Side-chain swaps in a nanobody against an Activator of Hsp90 ATPase-like protein

The target is an Activator of Hsp90 ATPase-like protein from Bacteroidota: MKKLEFKINIAANPQKVWDTMLNLETYQEWVGVSWPGSTYKGEWKQGQELRFVSTEGGGTLAKVEELQPQAYIFAKHIAVINNDGTEDRSSEIAQGWIGTTEAYTFTESNGGTELKVELHTSPEWESMFNEGWPDALAKLKEICERP

The starting nanobody is: EVQLVESGGGLVQPGGSLRLSCAASGRGANFIVMAWYRQAPGKGRELVAGIDIVGTADYADSVKGRFTISRDNAKNTLYLQMNSLRPEDTAVYYCVATNRFLTLDQWPRPELFDYWGQGTLVTVSS

The target site spans a loop at Glu56 to Gly59, a stretch from Val80 to Asn83, and helical surfaces where nonpolar Ile93, Trp125 and Met128 lie among acidic residues. All three of the nanobody's binding loops, CDR1 to CDR3, reach it. Numbering is sequential along each chain and follows no antibody scheme.

The structures and binding effects are computed predictions, so experiments might disagree. Each mutant makes one swap in the parent sequence, the best nanobody so far.

Q: What does methionine in place of Ile32 do in CDR1?

A: It is predicted to impair binding severely. Isoleucine rests against target Trp125, whereas the mutant cannot be placed reliably on the target. Both side chains are nonpolar, so isoleucine's shorter, branched shape may be what matters.

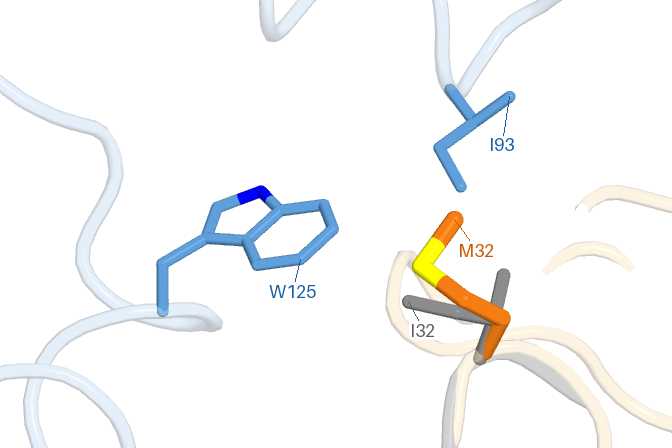
Methionine (orange) in place of Ile32 (gray), overlaid on the parent's pose, with target Ile93 and Trp125 in blue. Only one of the repeated predictions is pictured each time, with dashes for its possible hydrogen bonds; a bond that most other predictions lack is treated as absent in the text.

Q: How does aspartate in place of Leu112 fare in CDR3?

A: This mutant is expected to be a weaker binder. Leucine only grazes target Asn83. Aspartate hydrogen-bonds to it and binder Arg100 gains contact with target Ser54, but binder Phe101 loses its backbone hydrogen bond with that same Asn83, apparently a poor trade.

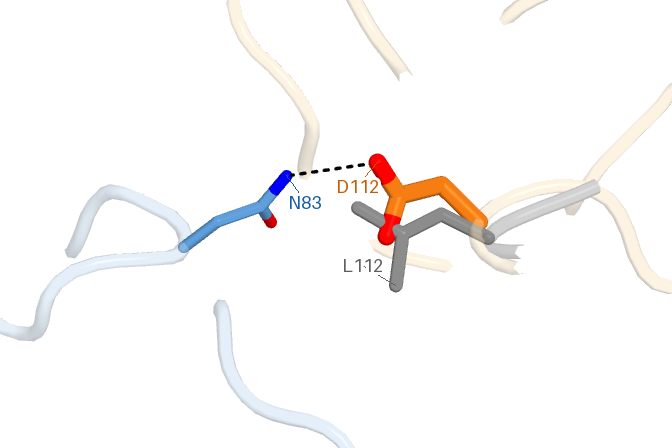
Aspartate in place of Leu112 beside target Asn83, with the parent overlaid on the mutant's pose.

Q: What about aspartate in place of Ile53, in CDR2?

A: A much weaker binder is expected. Isoleucine nestles against target Ile93, Glu124 and Trp125, while aspartate yields no dependable bound arrangement. A negative charge probably suits neither the nonpolar pair nor the glutamate.

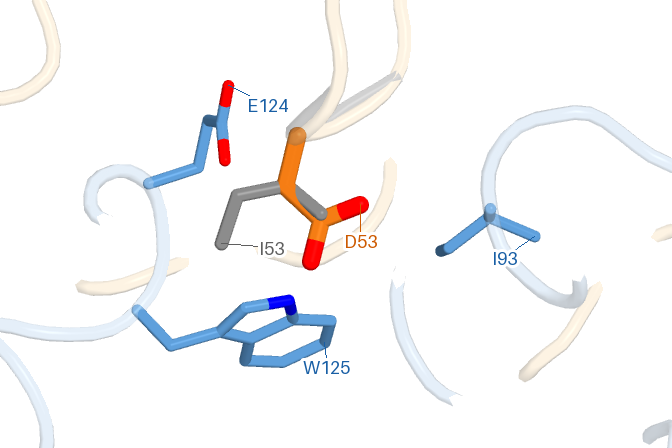
Aspartate in place of Ile53, overlaid on the parent's pose, with target Ile93, Glu124 and Trp125.

Q: What follows from lysine in place of Arg100, in CDR3?

A: The swap is predicted to improve binding and joins the parent sequence. Arginine touches target Glu56 and hydrogen-bonds to its backbone. Lysine gives up that bond but lies against target Glu56 and Asn83, while binder Asn30 gains a hydrogen bond to target Ser127. A smaller charged tip may let the nanobody settle more comfortably.

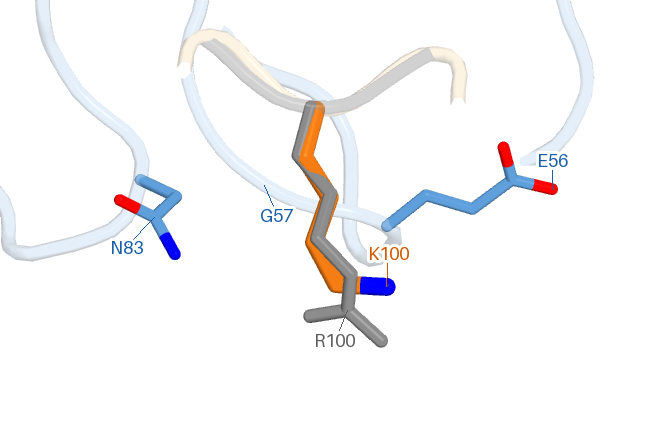
Lysine in place of Arg100, with target Glu56, Gly57 and Asn83.

Q: With Lys100 in the nanobody, how does methionine in place of Ile32 fare?

A: It is again predicted to impair binding severely. Isoleucine's contact with target Trp125 gives way to an uncertain placement of the whole nanobody, so the preference holds with either residue at binder position 100.

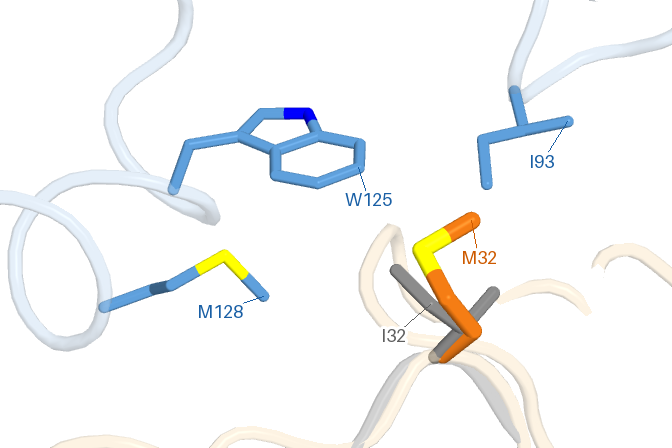
Methionine in place of Ile32, overlaid on the parent's pose, with target Ile93, Trp125 and Met128.

Q: What happens with histidine in place of Gly28, in CDR1?

A: The mutant is expected to be a stronger binder and becomes the parent sequence. Glycine makes no lasting contact, whereas histidine hydrogen-bonds to the backbone of target Val33 and leans on target Ser34. Binder Lys100 also meets target Gly57. The polar ring seems to use surface that glycine cannot reach.

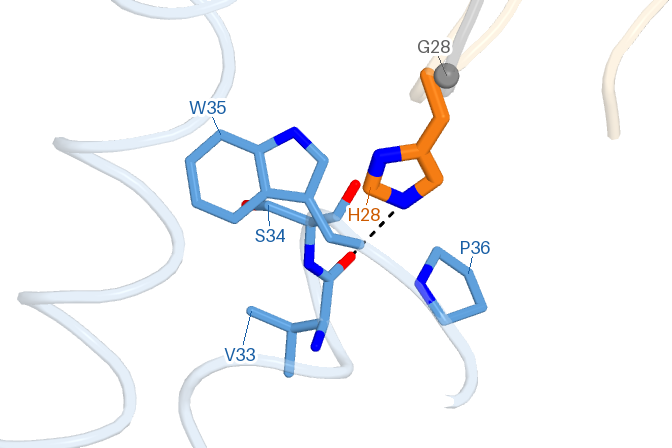
Histidine in place of Gly28, with target Val33, Ser34, Trp35 and Pro36.

Q: How does aspartate in place of Leu102, in CDR3, affect the design?

A: It is predicted to impair binding greatly, leaving no trustworthy complex. Leucine only brushes target Asn83, so its contacts do not explain the effect. It may instead help shape the loop.

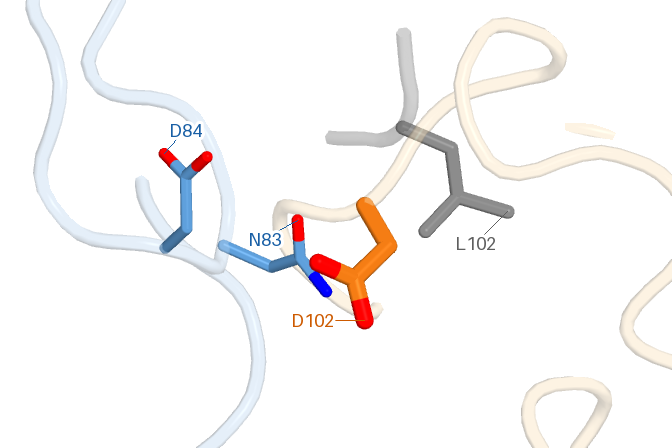
Aspartate in place of Leu102, overlaid on the parent's pose, with target Asn83 and Asp84.

Q: What does lysine in place of Gly55 do in CDR2?

A: Predicted binding is essentially unchanged, and the parent sequence keeps glycine. Where glycine has no stable partner, lysine forms a salt bridge with target Glu124, and binder Asn73 gains a hydrogen bond to that glutamate. The cost of pulling charged groups away from water may cancel the attraction.

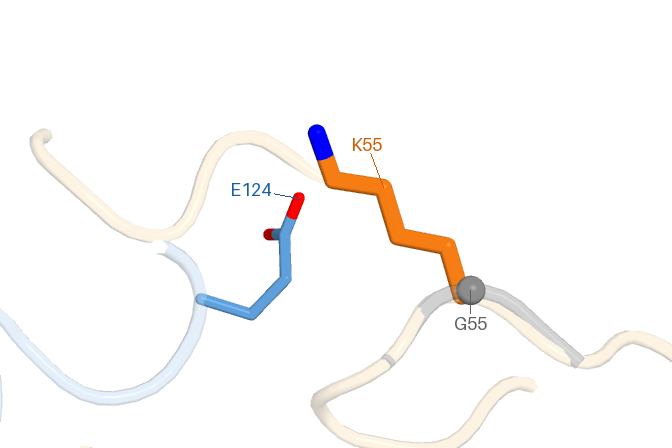
Lysine in place of Gly55, with target Glu124.

Q: And histidine in place of Asn30, in CDR1?

A: This swap is predicted to improve binding and is carried forward. Asparagine hydrogen-bonds to target Ser127 and Glu131 and touches target Met128. Histidine keeps the Glu131 bond and lies against all three. That broader fit plausibly outweighs the hydrogen bonds to Ser127 lost here and at binder Asn73.

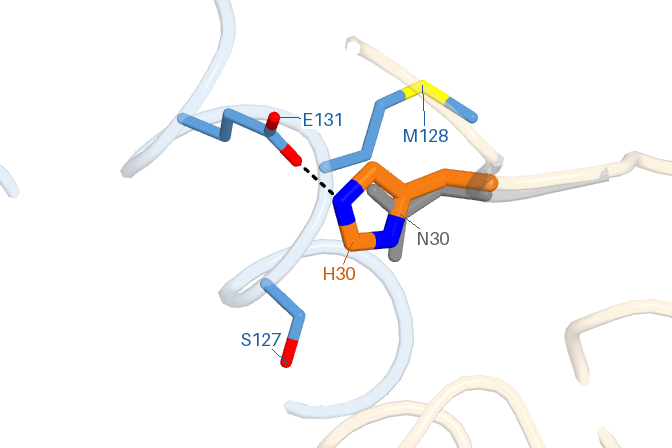
Histidine in place of Asn30, with target Ser127, Met128 and Glu131.

Q: With both histidines present, what does arginine in place of Lys100 do in CDR3?

A: A weaker binder is expected. Lysine touches target Gly57, while arginine also reaches target Glu56 and Asn83 and hydrogen-bonds to both. The added contacts do not explain the outcome, but it agrees with the earlier preference for lysine.

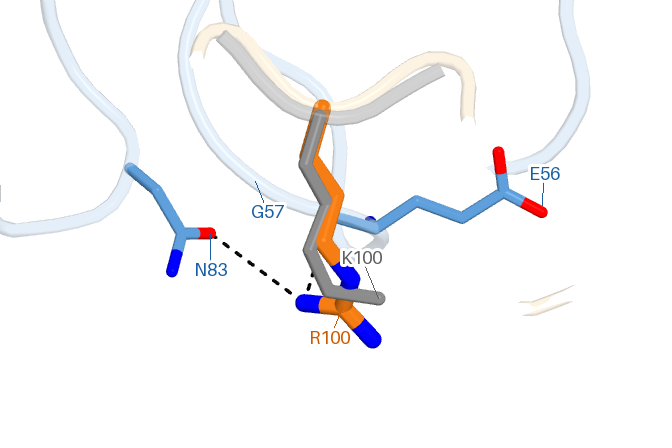
Arginine in place of Lys100, with target Glu56, Gly57 and Asn83.

Q: How does tyrosine in place of Gln106 fare in CDR3?

A: The mutant is expected to be a far weaker binder. Glutamine hydrogen-bonds to target Asn83, whereas tyrosine presses against it and bonds to target Asp84. Binder Leu102 gains contact with Asn83, but binder Lys100 loses target Gly57, and binder Phe101 loses its backbone bond to Gly57 and its contact with target Asn82. The bulky ring may unseat the loop.

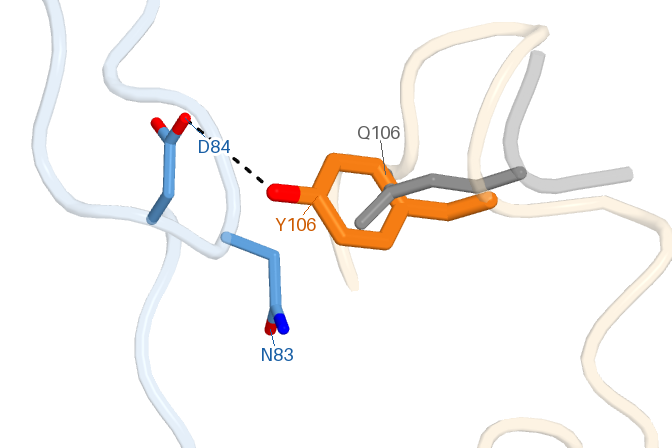
Tyrosine in place of Gln106, with target Asn83 and Asp84.

Q: What about asparagine in place of Lys100, in CDR3?

A: It is predicted to impair binding. Lysine rests on target Gly57, while asparagine only skims target Ser54, Glu56, Gly57 and Asn83. Binder Leu102 gains contact with Asn83, but binder Phe101 loses its Gly57 backbone bond and its contact with target Asn82. A short, neutral side chain perhaps anchors the loop less well.

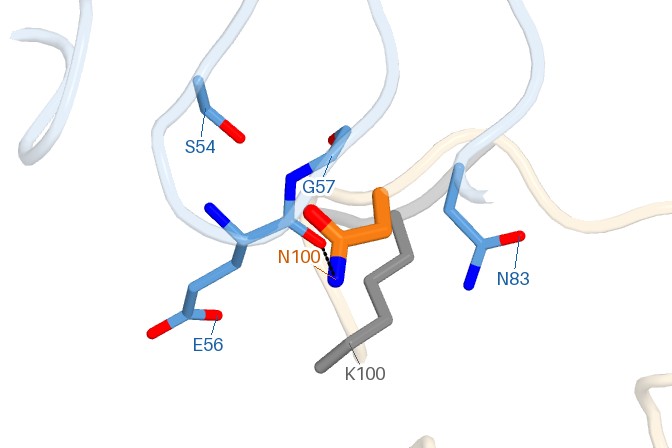
Asparagine in place of Lys100, with target Ser54, Glu56, Gly57 and Asn83.

Q: What comes of leucine in place of Val54, in CDR2?

A: A much weaker binder is expected. Valine sits against target Glu92 and Ile93, and leucine shifts to target Ile93 and Glu124. Binder Ile53, Lys100 and Phe101 pick up target Glu124, Asn83 and Thr60, respectively. However, Ile53 loses Ile93, and both Lys100 and Phe101's backbone lose target Gly57. One extra carbon appears to displace the wider interface.

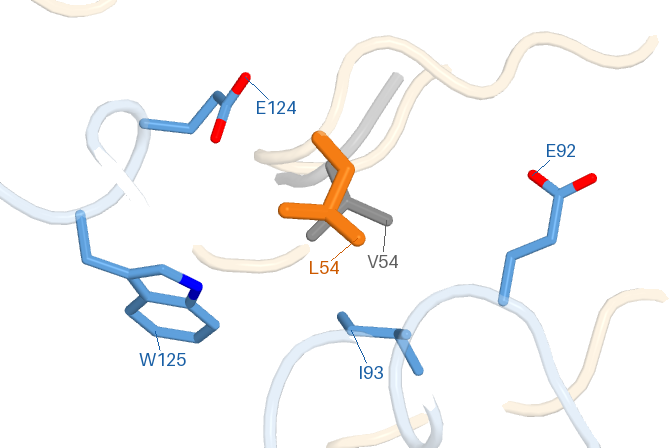
Leucine in place of Val54, with target Glu92, Ile93, Glu124 and Trp125.

Q: What does asparagine in place of Gly26 do in CDR1?

A: The swap is predicted to impair binding sharply. Glycine grazes target Glu131, and asparagine holds no consistent contact. Binder Val54 gains target Glu124, but binder His28 loses its backbone hydrogen bond to Glu131. Glycine's backbone freedom may help position this loop.

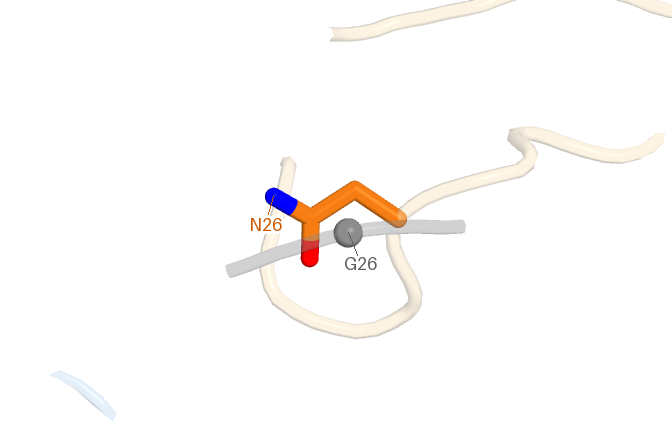
Asparagine in place of Gly26, with no target residue near enough to draw.

Q: And glutamate in place of Arg109, in CDR3?

A: Binding is predicted to stay about the same, so the parent sequence stands. Neither residue engages the target consistently, which probably explains why reversing the charge matters little.

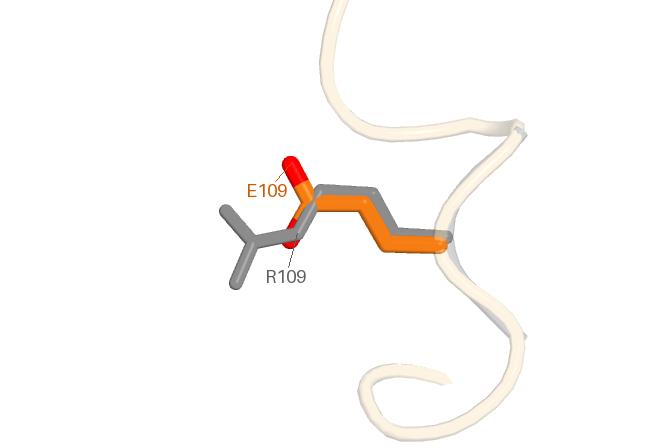
Glutamate in place of Arg109, with no target residue close enough to show.

Q: How does tryptophan in place of His30 fare in CDR1?

A: This mutant is expected to be a weaker binder. Tryptophan keeps target Met128 and Glu131 and reaches target Trp35, but drops the Glu131 hydrogen bond and the contact with target Ser127. Binder Asp52 replaces Ile53 against target Ile93, binder His28 no longer leans on Glu131, and binder Asn73 loses its bond to target Glu124's backbone. The larger ring may overfill this spot.

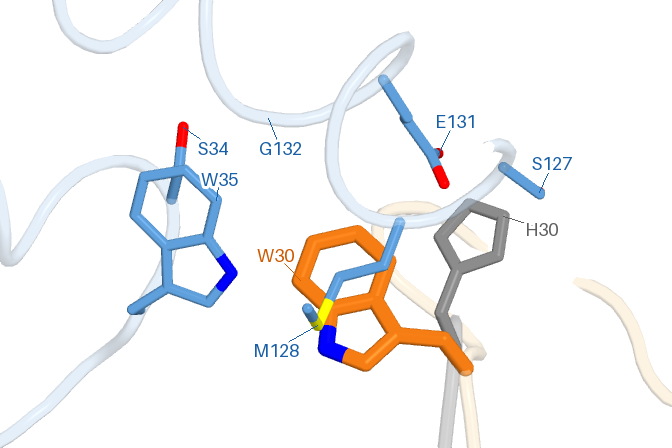
Tryptophan in place of His30, with target Ser34, Trp35, Ser127, Met128, Glu131 and Gly132.

The best design overall carries histidine in place of Gly28, histidine in place of Asn30 and lysine in place of Arg100, and is expected to be a far stronger binder than the start.

Its sequence is: EVQLVESGGGLVQPGGSLRLSCAASGRHAHFIVMAWYRQAPGKGRELVAGIDIVGTADYADSVKGRFTISRDNAKNTLYLQMNSLRPEDTAVYYCVATNKFLTLDQWPRPELFDYWGQGTLVTVSS

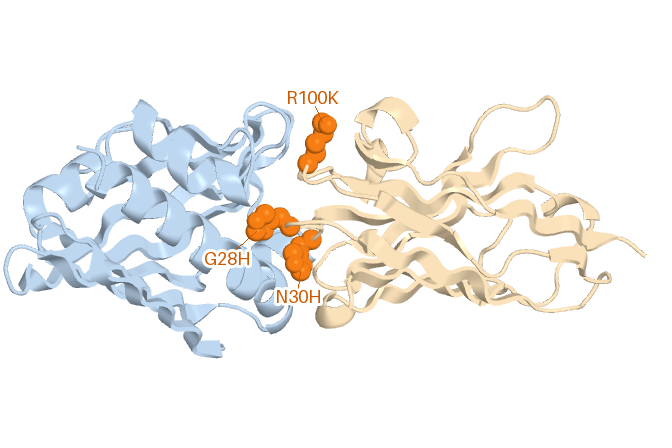
The final complex, with the target pale blue, the nanobody pale orange and side chains that differ from the start as orange spheres.

For this target, the predictions favor a closely fitted nonpolar center. Branched side chains at binder Ile32, Ile53 and Val54 cover target Ile93 and Trp125, joined by the aromatic binder Phe101, whose backbone bonds to target Gly57 and Asn83. Around that center, they favor modest polar rings at binder positions 28 and 30, facing target Ser34, Ser127, Met128, Glu131 and Asp135. Lysine is preferred to arginine or asparagine at binder position 100, and glutamine to tyrosine at 106. Binder Arg27, Asn73 and Thr103 meet target Asp135, Glu124 and Asn82, respectively, though no swap tests them.

In the nanobody, the predictions argue against aspartate at 53, 102 or 112, methionine at 32, extra bulk at 54, tryptophan at 30 and asparagine at 26. New contacts appear most useful when the nonpolar center and Phe101's backbone bonds stay intact.